# Changing an antibody Fv against a protein-tyrosine-phosphatase

The target, a protein-tyrosine-phosphatase from the Terrabacteria group: MINVLFVCLGNICRSPMAEALFRDLVKKENLSDKIFVDSAATSSWHTGSPPHKGTLEILKKYNISSDGLIGRQLTKEDFEKFDYIVGMDESNMKNITAITNKAKRPQMIRLLDLTDHKKDVPDPYYTGDFQETYQLVSEGCKALLEKIRQEKNLI

The starting Fv, its heavy chain (HC) and light chain (LC) each numbered sequentially: VH: EVKLVESGGGLGQPGGSLRLSCATSGFTSNNAMMNWARQPPGKALEWLGFISGEANDYTTEYSASVKGRFTISRDNSQGILYLQMNTLRAEDSATYYCARVYQYGLDYWGQGTSVTVSS VL: DVLMTQTPLSLPVSLGDQASISCRFSQSLLESFGNDYLEWYLQKSGQSPKLLIYKVSNRASGVPDRFSGSGSGTDFTLKISRVEAEDLGVYYCFQLGMTVSTFGGGTKLEIK

The predicted pose of the binder on its target:
Amino acid sequence: MINVLFVCLGNICRSPMAEALFRDLVKKENLSDKIFVDSAATSSWHTGSPPHKGTLEILKKYNISSDGLIGRQLTKEDFEKFDYIVGMDESNMKNITAITNKAKRPQMIRLLDLTDHKKDVPDPYYTGDFQETYQLVSEGCKALLEKIRQEKNLI
Amino acid sequence: EVKLVESGGGLGQPGGSLRLSCATSGFTSNNAMMNWARQPPGKALEWLGFISGEANDYTTEYSASVKGRFTISRDNSQGILYLQMNTLRAEDSATYYCARVYQYGLDYWGQGTSVTVSS
Amino acid sequence: DVLMTQTPLSLPVSLGDQASISCRFSQSLLESFGNDYLEWYLQKSGQSPKLLIYKVSNRASGVPDRFSGSGSGTDFTLKISRVEAEDLGVYYCFQLGMTVSTFGGGTKLEIK
Repeated sequence: MINVLFVCLGNICRSPMAEALFRDLVKKENLSDKIFVDSAATSSWHTGSPPHKGTLEILKKYNISSDGLIGRQLTKEDFEKFDYIVGMDESNMKNITAITNKAKRPQMIRLLDLTDHKKDVPDPYYTGDFQETYQLVSEGCKALLEKIRQEKNLI
Repeated sequence: EVKLVESGGGLGQPGGSLRLSCATSGFTSNNAMMNWARQPPGKALEWLGFISGEANDYTTEYSASVKGRFTISRDNSQGILYLQMNTLRAEDSATYYCARVYQYGLDYWGQGTSVTVSS
Repeated sequence: DVLMTQTPLSLPVSLGDQASISCRFSQSLLESFGNDYLEWYLQKSGQSPKLLIYKVSNRASGVPDRFSGSGSGTDFTLKISRVEAEDLGVYYCFQLGMTVSTFGGGTKLEIK
């Protein structure tokens, strides 16, 4: 099983969107038996919370399931379980590295570094634009799946 | 093309009220987190509070210095941000600015409106 | 409580000098707030503040490359590599928060 974890600050806007989008993509590519998807926050502020209503509305607009999306905090055990830990922005990457810098299992990646954009995923808490965030996360998730296919020799 | 224009400043009395307006144009104001800040003459900038956009249900937060006395609101149909200032004090004398958060910064500021509170 | 200290309060320079302005916190921004949305603003006399740097090191549109921001954790710095007359004024660091935000006390950059 290839384990993929998306991470943002609160786990209510960007990382749940990425989880749902990537899980949907994995399912459509018939890889659900090989790739497990989850998300987590760098903070505890929204532990146990559902996704932000803006994230839920975008997922509904694009007919993507939001089932099972619950906020949780990133833990040290995640670094023993996950093969890919994917942050949304540079602050996420700094927080991920601060928990442990000695973990050997996960690749630690900023999502849009996999694309031509090479930038942070915008936080719609500040921008108010969930559609923009959706489009960038979607591009990142497609690039991520292609990377995993190549590195793990999947069809 | 983004413009912010404050108005409604002037003379106030201690214990009285004033309402400041910030007219916005050149962007969709209902999506933006909008802020108020002030600057007493010859002193540092002070952040006062914000109002979030539609996606965050127009929640507000305030600095301790004005919480309970000032209220931020918005009229998105007219593109106007308000600061209701109640229970005015002499230390509220300042130039008042509205500013927009876009992405991660206060990228546009109004020119300010002056408030003087005297006994 | 995270305390914010901006130094110096006044920075006299000659044109062409390098200038350096510090913003220091009693606790790490990343540890305290989960992000380091640290910003720098310039306010010229009689004008509104102008965003120079956001998220520690990103120059705002139109800001010359002689301005650079750096730092992490508790210590953040704005540098001006070659001060020009248009750079004179008061500089503010600003911590952009999800709930409350805070300006530093300001640094007046002036000709000595």

All structures and binding changes here are computed predictions, not laboratory observations.

## Step 1: LC 36

The parent, meaning the best design so far, is initially the starting Fv. Its LC Asp36 forms a salt bridge with target Lys94. With leucine in place of Asp36, is the variant predicted to bind more strongly or more weakly?

Result: More weakly. The model finds no reliable pose. Leucine cannot pair with lysine's charge, so the salt bridge probably matters.

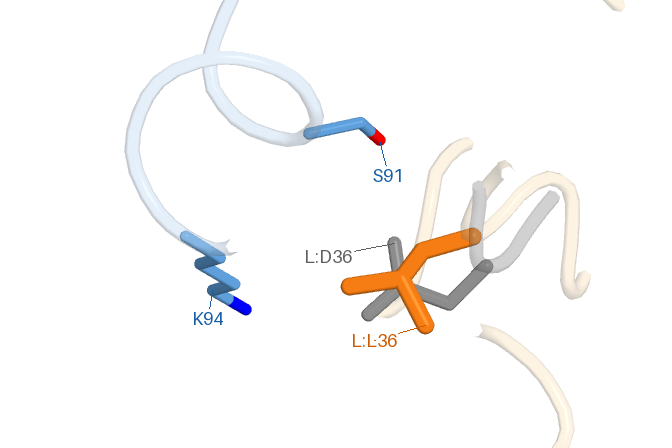
Leucine in place of LC Asp36 near target Ser91 and Lys94, with the old side chain gray, the new one orange and target residues blue. Here and below, any dashes link polar atoms that lie close in one sampled model; the discussion ignores those that don't recur across predictions.

## Step 2: LC 35 and 37

LC Asn35 grazes target Leu9 and Ser91, while LC Tyr37 packs against target Tyr126. Suppose leucine were in place of Asn35 and isoleucine in place of Tyr37. Would predicted binding be poorer?

Result: Yes, poorer, and the pose is uncertain. Losing the aromatic contact is a plausible cause, but either change could be responsible.

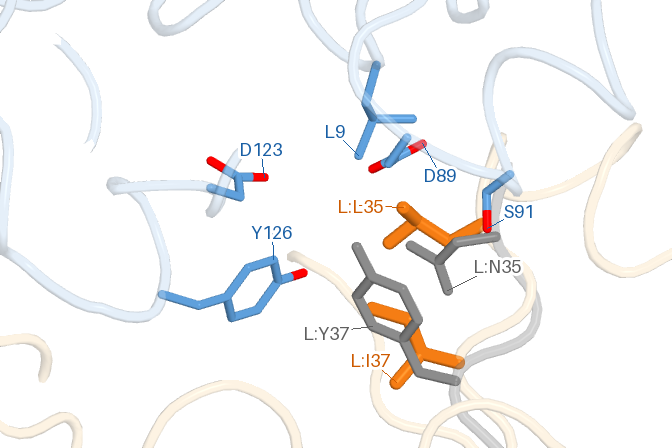
Leucine at LC 35 and isoleucine at LC 37, with target Leu9, Ser91 and Tyr126.

## Step 3: HC 55 and 56

In CDR-H2, HC Ala55 touches target Phe130 and hydrogen-bonds through its backbone to target His52. HC Asn56 hydrogen-bonds to that histidine and to the backbone of target Tyr125, against which it also packs. Will serine in place of Ala55 and methionine in place of Asn56 let the modelled binder engage more strongly?

Result: Yes, more strongly, and this becomes the parent. Ser55 keeps the Phe130 contact and bonds to the backbone of target Gly128. Met56 lies against target His52, Tyr125 and Phe130, and HC Asp57 now packs on target Lys53. These rings may prefer a nonpolar neighbour to the old hydrogen bonds, though the changes share the credit.

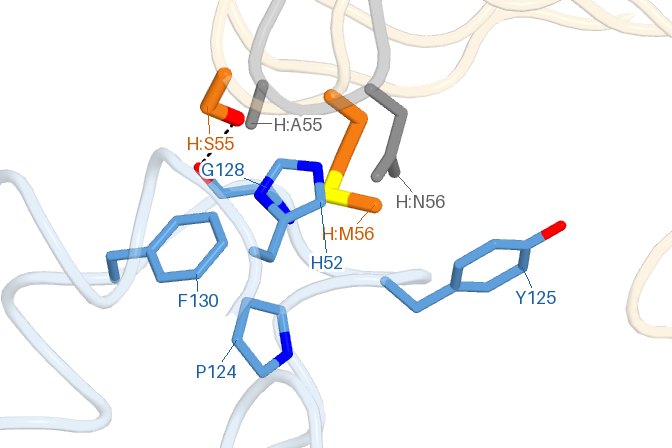
Serine at HC 55 and methionine at HC 56, with target His52, Tyr125, Gly128 and Phe130.

## Step 4: HC 33

HC Met33 rests against target Tyr125 and Tyr126. Can a variant with alanine in place of Met33 out-bind the parent in the prediction?

Result: No, it falls far short, with no dependable pose. A methyl group probably cannot fill the space beside the tyrosines.

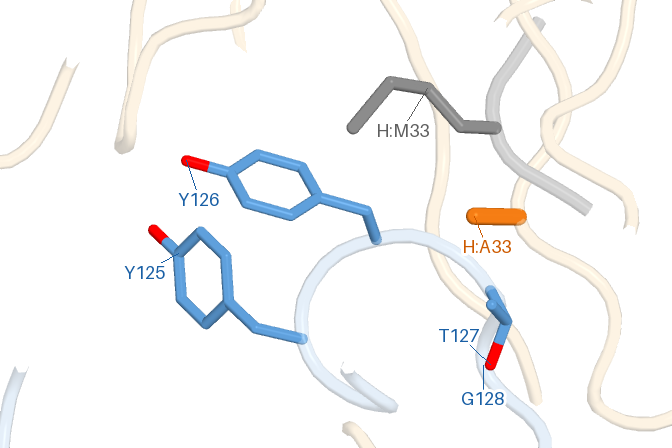
Alanine in place of HC Met33, beside target Tyr125 and Tyr126.

## Step 5: LC 30 and 96

LC Leu30 packs against target Ser91, Lys94 and Asn95, and LC Leu96 against target Tyr126. Does phenylalanine in place of Leu30, together with glycine in place of Leu96, impair predicted binding?

Result: Yes, severely, and the binder cannot be placed with confidence. The ring may crowd its site, glycine may leave a gap, or both.

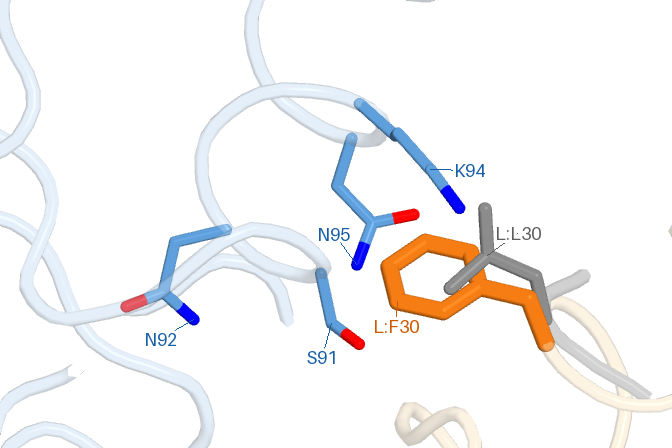
Phenylalanine at LC 30, overlaid on the parent's pose, with target Ser91, Lys94 and Asn95.

## Step 6: LC 37 and 96

LC Tyr37 and Leu96 both lean on target Tyr126. How is computed binding affected by histidine in place of Tyr37 and arginine in place of Leu96?

Result: Very negatively, with no trustworthy pose. Tyr126 may need largely nonpolar surroundings of the right shape, although the two effects cannot be separated.

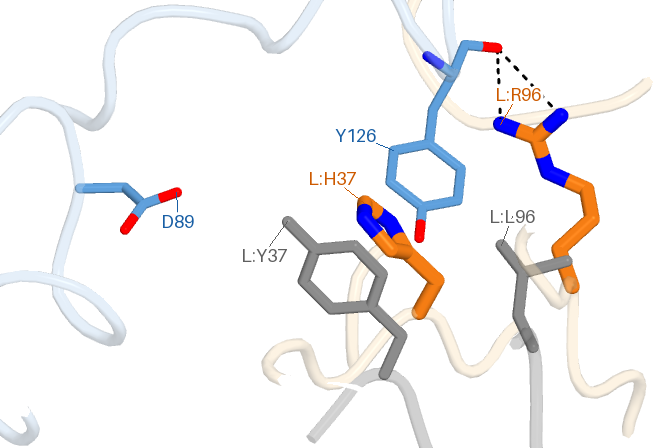
Histidine at LC 37 and arginine at LC 96, with target Asp89 and Tyr126.

## Step 7: HC 54

HC Glu54 only brushes target Lys53. With phenylalanine in place of Glu54, is the variant expected to be a stronger or weaker binder?

Result: Weaker. The ring merely grazes target Glu57, and the hydrogen bond to the target's Gly128 backbone passes from HC Ser55 to HC Asn31. The change may sacrifice a loose attraction to Lys53 while gaining little packing.

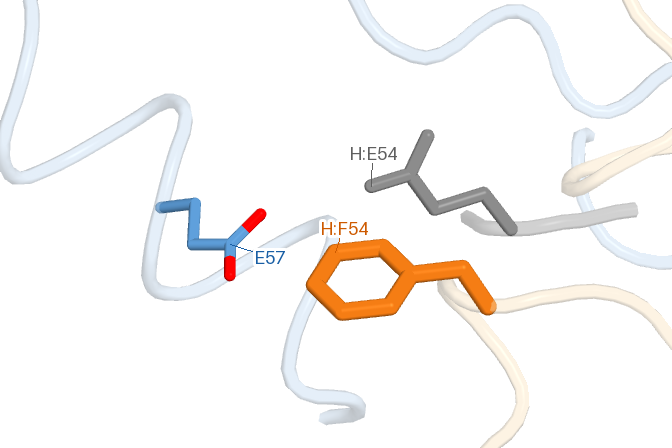
Phenylalanine in place of HC Glu54, near target Glu57.

## Step 8: HC 52

HC Ser52 has no lasting contact with the target. Suppose histidine were in place of Ser52. Would the model make this a poorer binder?

Result: No, a better one, and it becomes the parent. HC His52 packs against target Tyr125 and hydrogen-bonds to its backbone, while HC Met33 loses its contact with that tyrosine. Histidine probably helps by offering both a flat face and a polar nitrogen where serine is too short to reach.

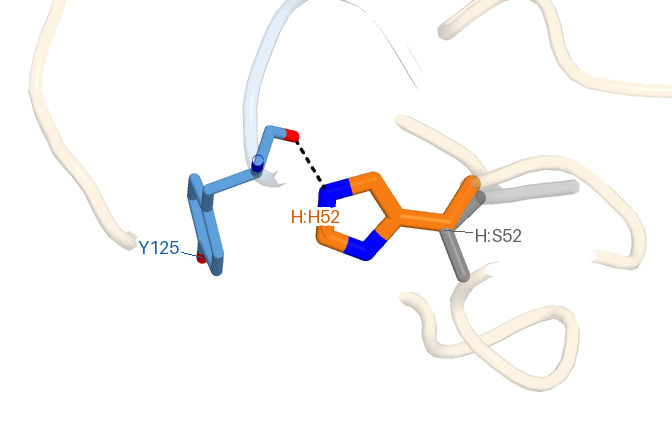
Histidine in place of HC Ser52, beside target Tyr125.

## Step 9: HC 50 and 102

HC Phe50 lightly touches target Tyr125, and HC Tyr102 makes no consistent target contact. Will proline in place of Phe50 and isoleucine in place of Tyr102 strengthen predicted binding?

Result: No, they weaken it greatly. Pro50 makes no steady contact, and Ile102 just skims target Thr127. The contacts do not explain so large a loss; perhaps removing the ring at 50 unsettles the support for CDR-H2.

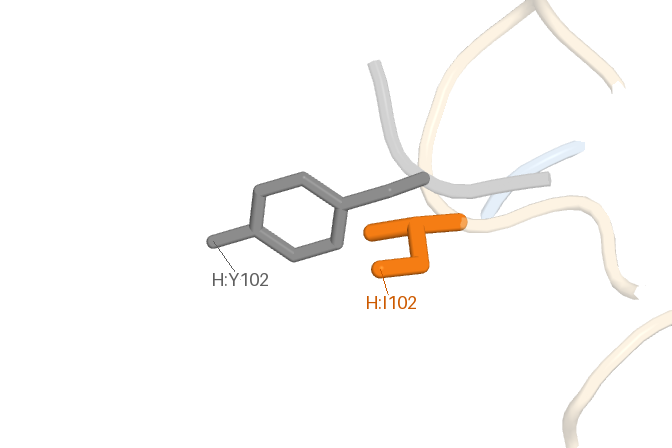
Isoleucine in place of HC Tyr102, with no target residue close enough to draw.

## Step 10: HC 33 and LC 34

HC Met33 packs against target Tyr126, and the backbone of LC Gly34 hydrogen-bonds to target Asn95. With phenylalanine in place of Met33 and serine in place of Gly34, can the variant out-bind the parent in the model?

Result: No, it falls well short. Both contacts survive, and Ser34 even packs on target Thr42 and Ser43 and bonds to the Thr42 backbone. The contacts leave the loss unexplained, though a rigid ring or the removal of glycine could add strain.

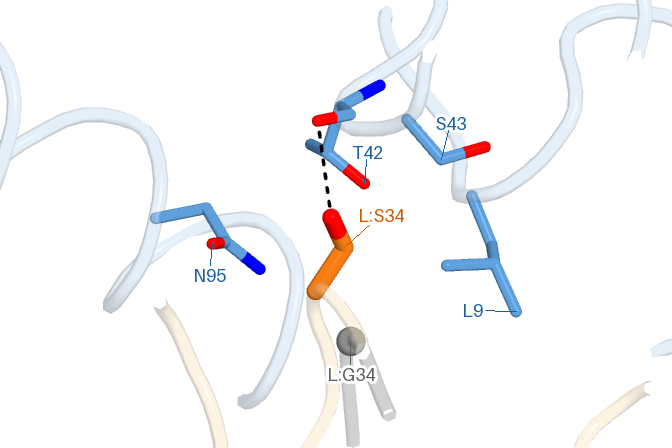
Serine in place of LC Gly34, with target Thr42, Ser43 and Asn95.

## Step 11: LC 97

LC Gly97, in CDR-L3, sits at the edge of contact with target Tyr126. Does histidine in place of Gly97 impair modelled binding?

Result: Yes, it does. Yet His97 packs against target Trp45, and LC Tyr37 gains a hydrogen bond to target Asp89. The cost may be hidden in the loop, since glycine allows backbone angles that other residues resist.

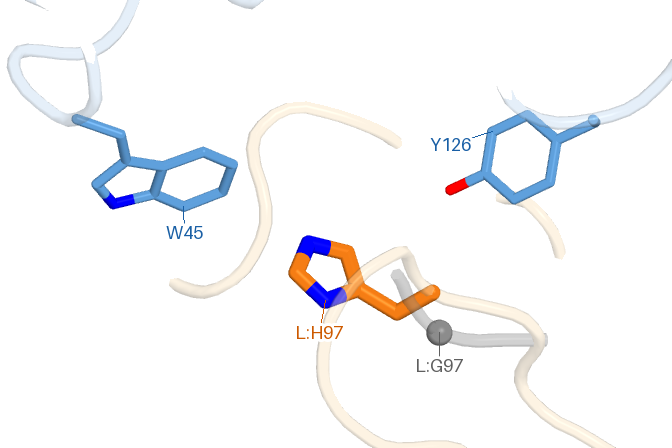
Histidine in place of LC Gly97, with target Trp45 and Tyr126.

## Step 12: LC 30

LC Leu30 lies against target Ser91, Lys94 and Asn95. How is predicted binding affected by glutamate in place of Leu30?

Result: Negatively. Glu30 hydrogen-bonds to target Thr42 and Asn95, but the packing is gone and no salt bridge forms with Lys94. The new bonds probably do not repay the lost fit and the cost of stripping water from a charge.

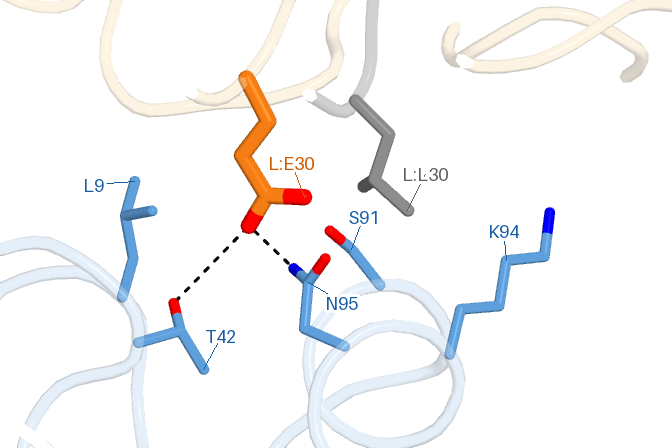
Glutamate in place of LC Leu30, with target Thr42, Ser91, Lys94 and Asn95.

## Step 13: HC 56

HC Met56 contacts target His52, Tyr125 and Phe130. With leucine in place of Met56, is the computed binding stronger or weaker?

Result: Neither, it is about on par, so methionine stays. Leu56 loses Phe130 but keeps target His52 and Tyr125, suggesting that nonpolar cover of those rings is enough.

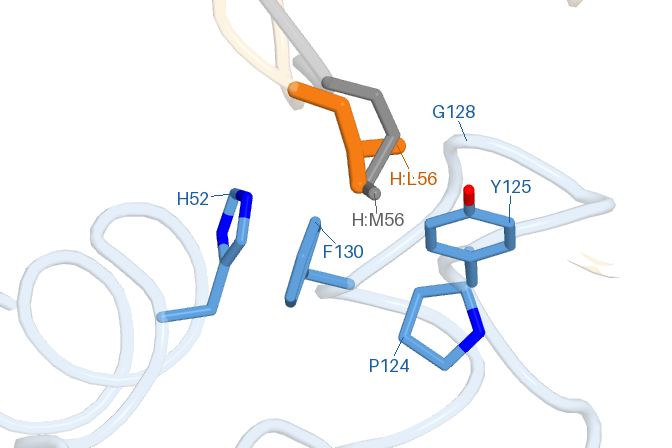
Leucine in place of HC Met56, with target His52, Tyr125 and Phe130.

## Step 14: HC 50 and 104

HC Phe50 grazes target Tyr125. HC Tyr104 packs against target Asp123 and Tyr126 and hydrogen-bonds to the Asp123 backbone. Suppose alanine were in place of Phe50 and threonine in place of Tyr104. Would the binder be expected to become poorer?

Result: Yes, much poorer, and it adopts a different pose. Ala50 has no stable contact, and Thr104 scarcely reaches Tyr126. Losing Tyr104's interactions is a likely cause, but Phe50 is also missing in step 9, so either may matter.

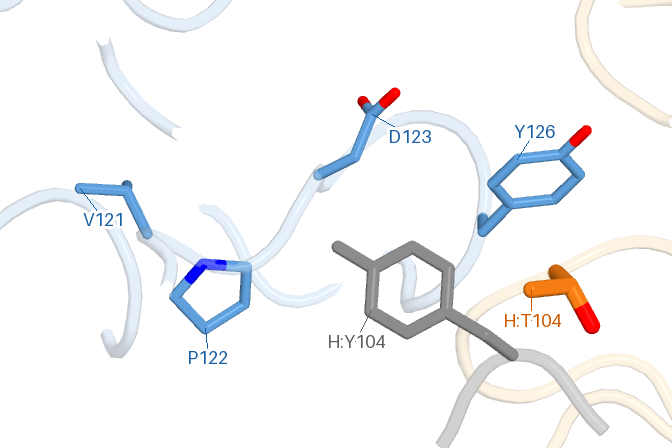
Threonine in place of HC Tyr104, with target Asp123 and Tyr126.

## Step 15: HC 102

HC Tyr102 stays largely clear of the target. Will arginine in place of Tyr102 let the binder engage more strongly in the prediction?

Result: No, about as strongly, and tyrosine is kept. Arg102 also finds no steady partner. This tolerance hints that proline is the costlier change in step 9, though isoleucine is not tested alone.

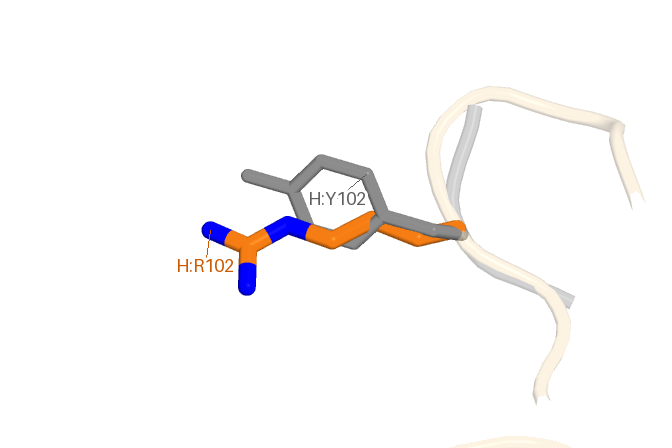
Arginine in place of HC Tyr102, with no target residue near enough to show.

## Step 16: LC 34

LC Gly34 uses its backbone to bond with target Asn95. Is a variant with aspartate in place of Gly34 predicted to out-bind the parent?

Result: No, it falls short. Asp34 loses that bond and only brushes target Leu9, although LC Phe33 gains packing on target Ser43 and the LC Gly97 backbone bonds to target Tyr126. Together with step 10, this suggests that the loop sits best without a side chain here.

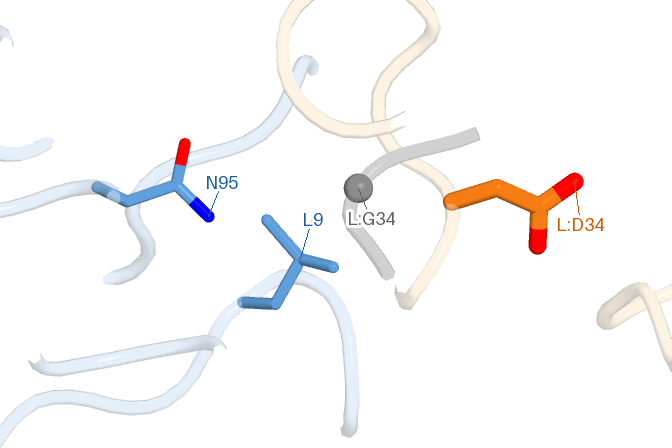
Aspartate in place of LC Gly34, with target Leu9 and Asn95.

## What this target wants

The best design comes from step 8 and carries HC His52, Ser55 and Met56. It is predicted to bind far better than the start, with moderate confidence in its interface.

Its sequence: VH: EVKLVESGGGLGQPGGSLRLSCATSGFTSNNAMMNWARQPPGKALEWLGFIHGESMDYTTEYSASVKGRFTISRDNSQGILYLQMNTLRAEDSATYYCARVYQYGLDYWGQGTSVTVSS VL: DVLMTQTPLSLPVSLGDQASISCRFSQSLLESFGNDYLEWYLQKSGQSPKLLIYKVSNRASGVPDRFSGSGSGTDFTLKISRVEAEDLGVYYCFQLGMTVSTFGGGTKLEIK

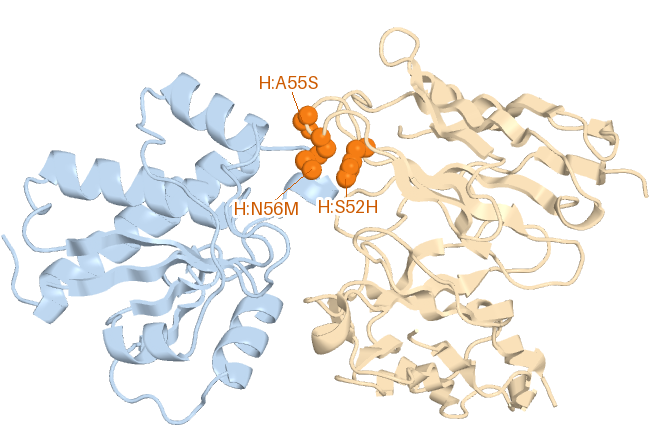
The final complex, with the target pale blue, the binder pale orange and the side chains that differ from the start as orange spheres.

The predictions favor enclosing target Tyr125 and Tyr126. Around Tyr125, they favor histidine at HC 52, which combines packing with a backbone hydrogen bond, and methionine or leucine at HC 56, with serine alongside at HC 55. LC Met98 also contacts Tyr125, but is untested. Around Tyr126, they favor keeping methionine at HC 33 and the aromatic or nonpolar HC Tyr104, LC Tyr37 and LC Leu96, though these last three are changed only in pairs.

At target Lys94 and Asn95, the model prefers an acid at LC 36 and leucine at LC 30. The salt bridges from HC Asp57 to target Lys53 and from LC Lys55 to target Asp120 persist but are untested. HC 102 accepts tyrosine or arginine.

The predictions argue against shrinking the side chains around the tyrosines, replacing LC Gly34 or Gly97, putting phenylalanine at HC 54 and, less certainly, removing HC Phe50. They also warn against trusting added contacts alone, since several variants gain them and are still predicted to bind more weakly.